User: The target is an AraC effector-binding domain-containing protein from Methanothermobacter.

Target sequence: MIVMIGKRTLDDEKLAVITFTGPFSKTLEVLEEVSDFVSSNDKLEADGDPTVIFYTAPLKDEGRYDVGIPVKGESEGDGKVRIVTIPGHTVIFTEYSEAREEAYRKLIKYVEENRLDVIGAPREILHGDVREIQFPVVL

Starting nanobody: QLQLVESGGGLVQAGGSMRLSCAASGFTDILSMGWHRQAPGKQRELVAKIFLELTKYDDSVKGRFTISRDNTKNTVYLQMNSLKVEDTAVYYCAAVAFGPPSNEVYWGQGTQVTVSS

Computed backbone of the complex, before any changes:
């Protein structure tokens, strides 16, 4: 499998998110709570693949992270689930299915070699069996 | 409560060395930390920062200053060698809490570094 590093500019994105502190292995359990909120809210509609935002280094086993679902519609959160808008920005990205640490190391090396400025928390987009790692950057 | 505690500043002769420390508390981890400085009459400017394993330096300090992090202590350091009079400034530790919705920068109280000729 060839690991390719890409660049893309993203539009503004609205997410329903829960912030969790604990093992990263709990991602799917937290995601279920977000999904229940979105599916039971008649003002919201899911609008993309789940997103994980890491505020602790992603290669640790636990820490603080957001688990979210892109949404469209207008609604407030409920104290646990927050509705946030992420302004459009540029990312560098790569995909992985099995070699997560290798994928992060390649992105980090790319940032260093190209002297990119990372301006936001690393993210993972859950595309089923494949995950997309994104580093928000200034080109 | 996020708190940044700086130490290590003082008076040093030109050509000398000094090490600044900044301990962060109130986070389980911090992705981005760094040092800024403000000389009298000038704007605060970036000196060095760490994001994950990545370091970035202002051109004026490359080769003389080294930023490092001890993740077990959640502490960032700035080793300053070959100090020049123009390095005289108040040095501030900074931590960036990435959003969404926006990034927030937290600052320490600052520590004076004075380089005498």
């Amino acid at each position: 499998m060839i690991v390719m590093i890409g660049k893309r500019t993203l539009d503004d994105e609205k997410l329903a998110v829960i912030t969790f502190t604990g093992p990263f292995s709990k991602t799917l359990e937290v995601l279920e709570e977000v999904s229940d909120f979105v599916s039971s809210n008649d003002k919201l509609e899911a609008d993309g693949d789940p997103t994980v935002i890491f505020y602790t280094a992603p290669l640790k086993d636990e820490g603080r992270y957001d688990v979210g679902i892109p949404v469209k519609g207008e609604s407030e959160g409920d104290g646990k689930v927050r509705i946030v808008t992420i302004p459009g920005h540029t990312v560098i990205f790569t995909e992985y299915s099995e070699a997560r640490e290798e994928a992060y190391r390649k992105l980090i090396k790319y940032v260093e070699e190209n002297r990119l400025d990372v301006i936001g928390a690393p993210r993972e987009i859950l595309h089923g069996d494949v995950r997309e790692i994104q580093f928000p950057v200034v080109l | 409560q996020l708190q940044l505690v700086e130490s290590g500043g003082g008076l040093v002769q030109a050509g000398g060395s000094m090490r600044l420390s900044c301990a962060a508390s109130g986070f389980t981890d911090i992705l981005s930390m760094g040092w800024h400085r403000q000389a009298p009459g000038k704007q605060r400017e970036l000196v060095a920062k760490i994001f994950l394993e990545l370091t970035k330096y202002d051109d004026s300090v490359k080769g003389r200053f080294t930023i490092s992090r001890d993740n077990t202590k959640n502490t960032v350091y700035l080793q300053m060698n070959s100090l020049k009079v123009e390095d005289t400034a108040v040095y501030y530790c900074a931590a960036v809490a990435f959003g969404p919705p926006s990034n927030e920068v937290y600052w320490g109280q600052g520590t004076q570094v004075t380089v005498s000729s």

Reply: All structures and binding changes here are computed predictions, not measurements.

User: In the first round, would one expect the binder's F51Y variant, numbering each chain sequentially, to bind less well than the start?

Reply: No, better binding is expected. In CDR2, F51 rests against the target's V118, P122 and F135. Tyrosine keeps only V118 of these but hydrogen-bonds to the backbone of G120, suggesting that a polar anchor outweighs the lost packing. This variant becomes the template, the best design so far, on which the next substitution is made.

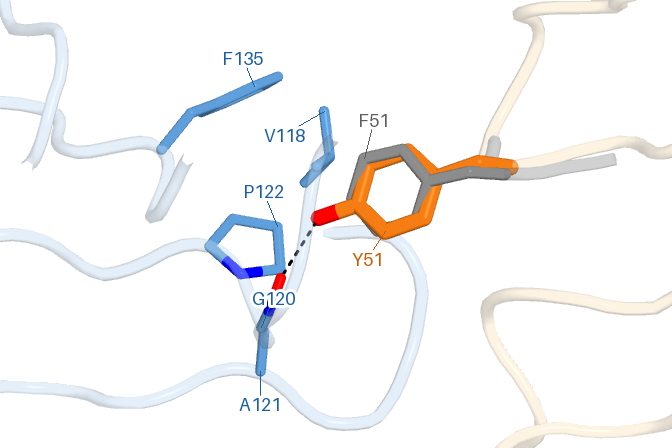
F51Y near target V118, G120, P122 and F135, with the old side chain gray, the new one orange and target residues blue. The close-ups each come from a single predicted structure, whose polar contacts are dashed; the text goes by what most predictions agree on, which may be fewer bonds.

User: How does D29Q stack up against the template?

Reply: Far behind it in predicted binding. D29, in CDR1, touches and hydrogen-bonds to the target's T56. Glutamine is longer and neutral, and either change could matter, but the variant has no reliable pose to show which.

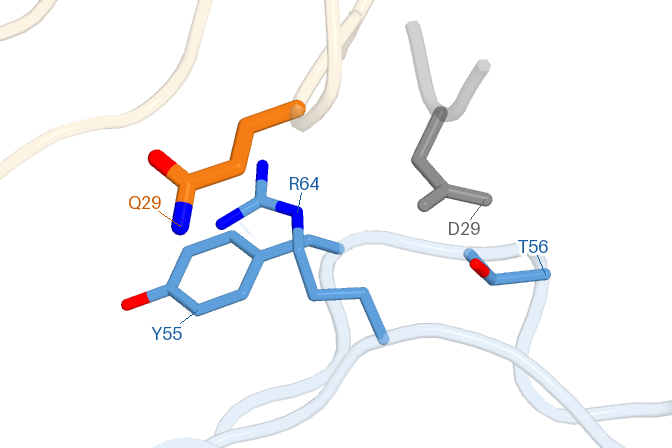
D29Q laid onto the template's pose, near target Y55, T56 and R64.

User: Is L31Y worth synthesizing for tighter binding?

Reply: No, it is predicted to bind far worse. L31 of CDR1 nestles among the target's Y55, T56, A121 and P122. The variant cannot be placed with confidence; a large, rigid ring may not fit there.

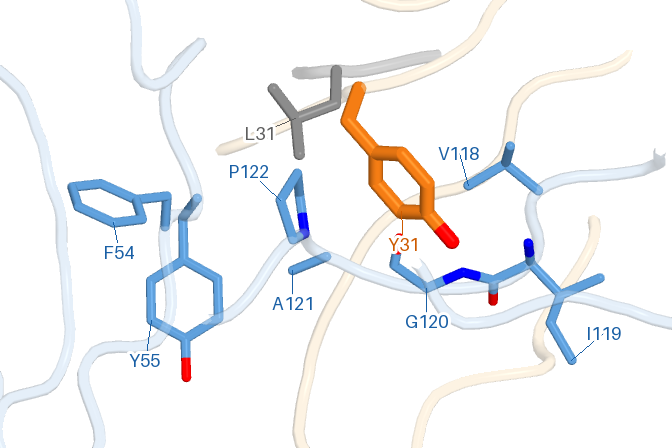
L31Y near target Y55, A121 and P122.

User: How does F98Y look for binding?

Reply: Unremarkable, with predicted binding about the same. Either ring at this CDR3 position lies against the target's I119, G120 and A121, and the hydroxyl finds no evident partner. The template keeps F98.

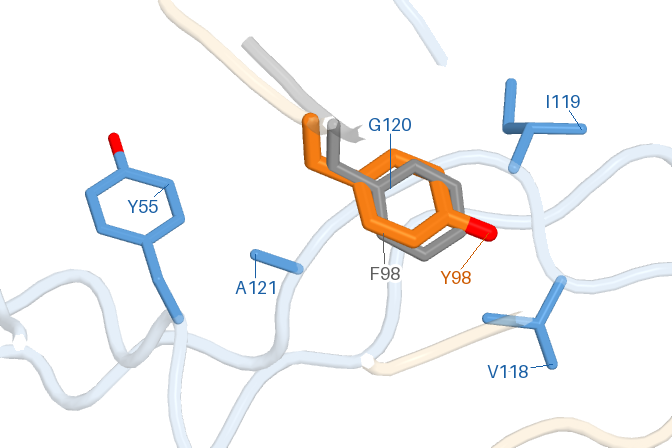
F98Y near target I119, G120 and A121.

User: Judge L52F: does binding drop?

Reply: No, it is predicted to hold steady. L52 of CDR2 touches the target's A57 and F135, and phenylalanine also reaches P58, L59 and I108. Elsewhere, binder P100 loses target I53, though the contacts don't settle why the extra packing brings no gain. L52 stays.

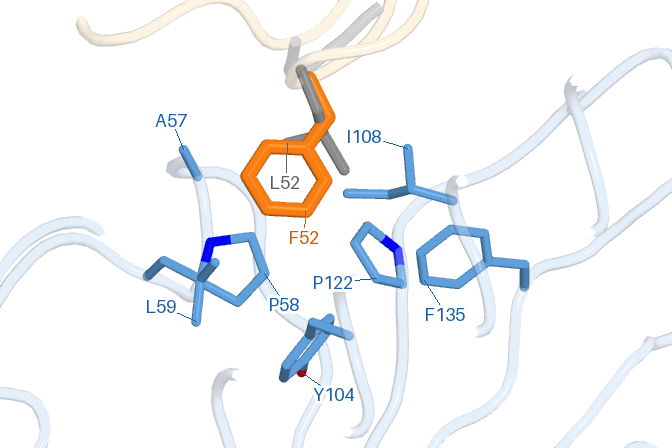
L52F near target A57, P58, L59, I108 and F135.

User: Relative to the template, is D29S a tighter or a looser binder?

Reply: Looser, by prediction. Serine keeps the packing and hydrogen bond with the target's T56 and adds a bond to the Y55 backbone. Those contacts don't explain the decline, but the missing negative charge might.

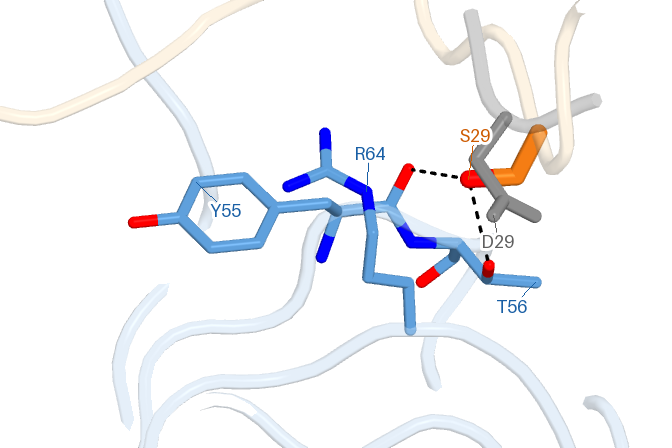
D29S near target Y55, T56 and R64.

User: Is weaker binding predicted for Y51P?

Reply: Yes, far weaker binding is predicted, and no dependable pose emerges. Proline lacks the aromatic ring and hydroxyl with which Y51 meets the target's V118 and G120, and its constrained backbone may also distort CDR2.

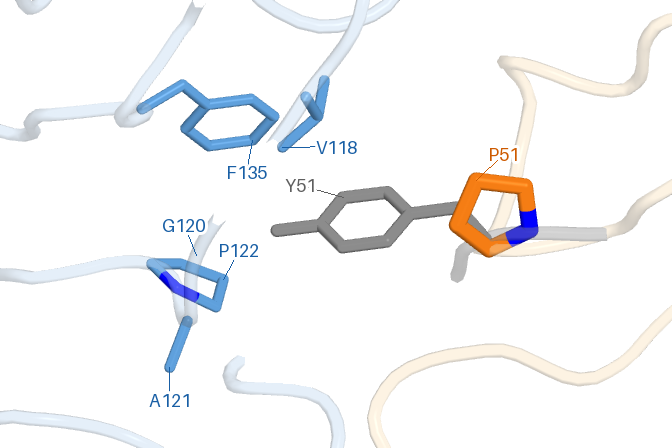
Y51P laid onto the template's pose, near target V118, G120 and P122.

User: How does L31F compare with the template?

Reply: It falls far behind in modelled binding. Leucine's fit against the target's Y55, T56, A121 and P122 again gives way to an uncertain placement. Since phenylalanine and tyrosine both fare badly, ring bulk is a likelier cause than the hydroxyl.

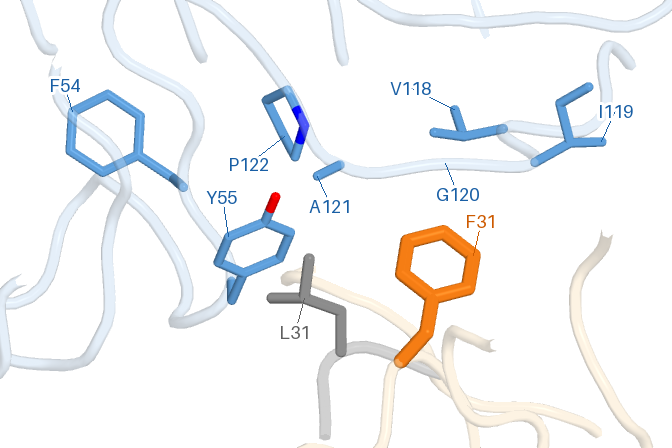
L31F near target Y55, A121 and P122.

User: If my goal is tighter binding, is P100A worth making?

Reply: Likely yes, as computed binding improves. P100 of CDR3 sits on the target's strand residues I53, V84 and I86. Alanine retains only I86, but its backbone hydrogen-bonds to target Y55. Replacing proline frees an amide NH and relaxes the loop, which may let it settle better. Binder K56 also gains a salt bridge to target D117, while binder D29 loses its hydrogen bond to T56. P100A joins the template.

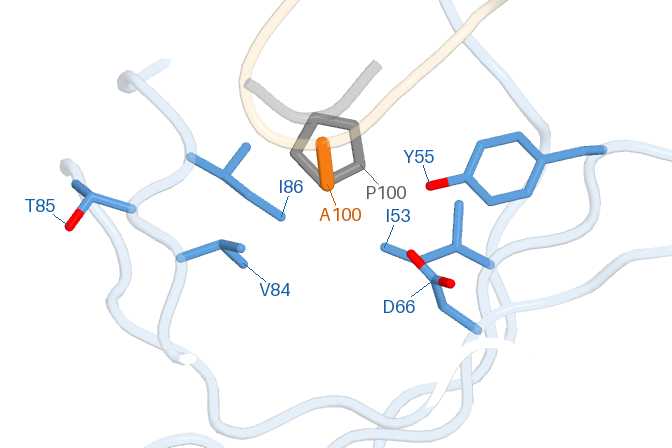
P100A near target I53, Y55, V84 and I86.

User: How does D29Q look on this template?

Reply: Poor; predicted binding deteriorates sharply. D29 now touches the target's T56 and forms a salt bridge with K60. The variant's pose is unresolved, but a neutral amide cannot supply that charge pairing.

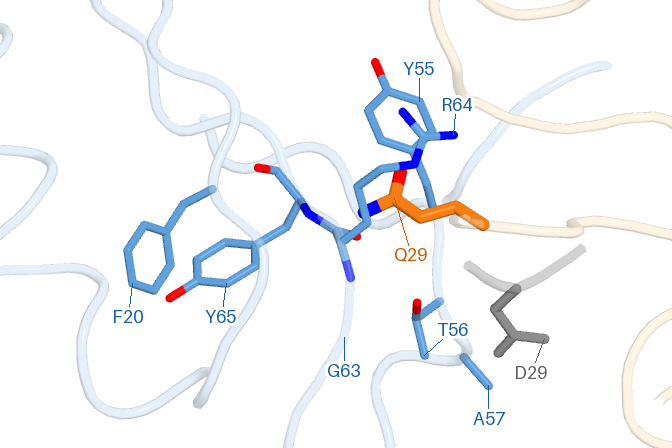
D29Q laid onto the template's pose, near target Y55, T56 and R64.

User: Judge E53L: does binding fall?

Reply: Yes, it is predicted to fall steeply. E53 of CDR2 forms a salt bridge with the target's R105, whereas the leucine variant has no trustworthy pose. A hydrophobic side chain is presumably a poor partner for that arginine.

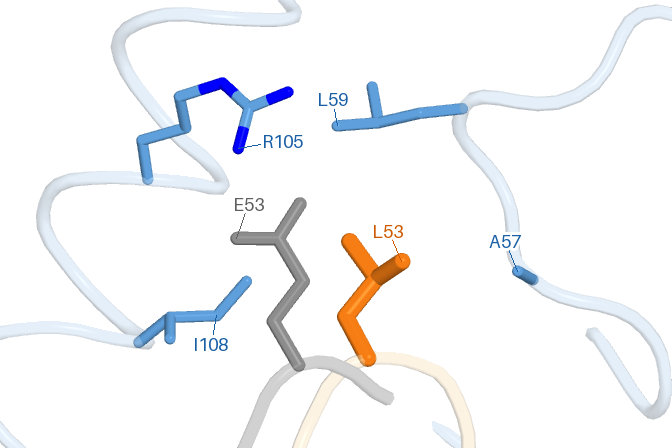
E53L near target L59, R105 and I108.

User: Is K56R tighter or looser than the template?

Reply: Much looser, as modelled. K56 of CDR2 pairs with the target's D117. Arginine keeps the charge, yet the variant cannot be reliably positioned. Its broader tip may fit badly, though the contacts leave the cause open.

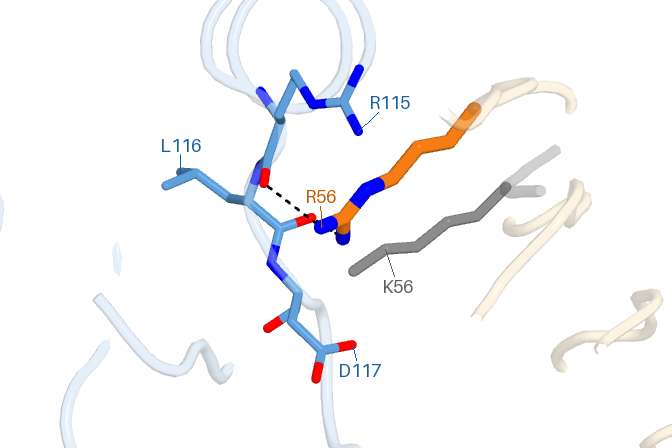
K56R near target R115, L116 and D117.

User: Would one expect K49M to bind less well than the template?

Reply: Yes, much weaker binding is expected, with no clear pose. In this template, K49 of CDR2 only grazes the target's V118, which hardly explains the loss. It pairs with target D117 in the starting design, so its charge may still matter.

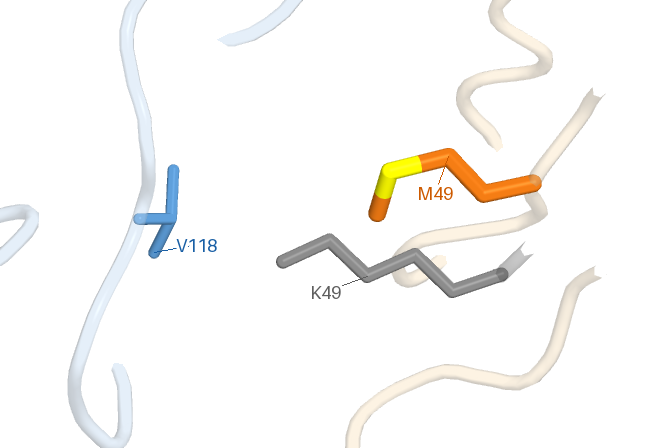
K49M near target V118.

User: How does S32D stack up?

Reply: Ahead of the template in predicted binding. Neither residue at this CDR1 position makes a lasting target contact, so the effect seems indirect. In CDR3, F98 and A100 gain backbone hydrogen bonds to the target's R64 and R82 respectively, and P101 meets target V84. Meanwhile, binder L31 loses target A121, and binder N103 its bond to the I119 backbone. S32D is carried forward.

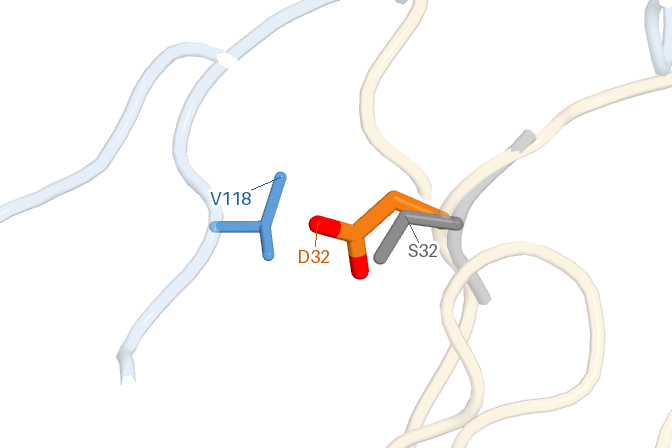
S32D with target V118.

User: Is I30D worth synthesizing for a tighter binder?

Reply: Likely yes, since predicted binding improves. I30 of CDR1 has no consistent target partner. Aspartate forms a salt bridge with the target's K60, touches A57 and hydrogen-bonds to its backbone, and makes a backbone-to-backbone bond with Y55. Binder D29 trades target T56 and K60 for packing on Y55 and a salt bridge with R64, while the backbone of binder T28 bonds to T56. Giving each basic residue its own acid plausibly explains the gain. I30D enters the template.

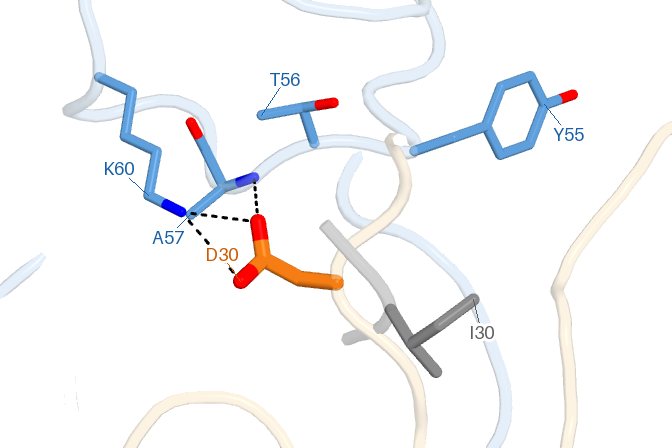
I30D near target Y55, T56, A57 and K60.

User: How does D29Q look with those aspartates in place?

Reply: Poor, with a large predicted loss. Glutamine still leans on the target's Y55 but lacks the salt bridge to R64. Binder D30 also loses its bond to Y55 and its packing on A57, and binder K49 its bridge to target D117. New packing by binder L31 apparently cannot compensate, so D29 stays.

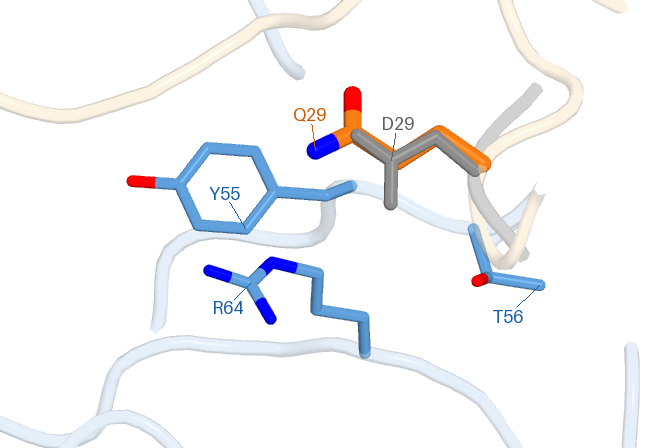
D29Q near target Y55, T56 and R64.

User: Which design is best overall?

Reply: I30D+S32D+F51Y+P100A, which has a confidently modelled interface and is predicted to bind far better than the start.

Its sequence: QLQLVESGGGLVQAGGSMRLSCAASGFTDDLDMGWHRQAPGKQRELVAKIYLELTKYDDSVKGRFTISRDNTKNTVYLQMNSLKVEDTAVYYCAAVAFGAPSNEVYWGQGTQVTVSS

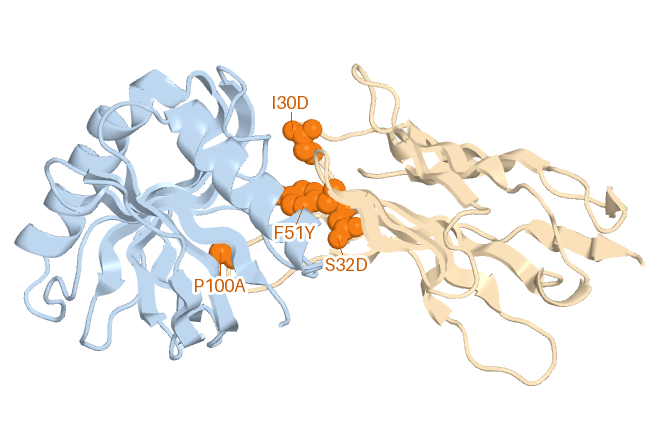
The final complex, with the target pale blue, the binder pale orange and the side chains of I30D+S32D+F51Y+P100A as orange spheres.

User: What does this target want from a binder?

Reply: The predictions favor an acidic CDR1, with D29 and D30 facing the target's R64 and K60, and D32 apparently helping indirectly. In CDR2, they favor tyrosine at 51 against target V118 and P122, and lysines at 49 and 56 beside target D117. Glutamate is preferred to leucine at 53, although its bridge to target R105 is absent from the final interface. In CDR3, either phenylalanine or tyrosine at 98 covers the target's I119 to A121, and alanine at 100 allows backbone bonds to target Y55 and R82.

They argue against neutralizing binder positions 29, 49 or 53, and against aromatic rings at 31, proline at 51 or 100, and arginine at 56. A larger hydrophobic side chain at 52 offers no predicted advantage; the gains mostly accompany well-placed charges and hydrogen bonds involving the backbone.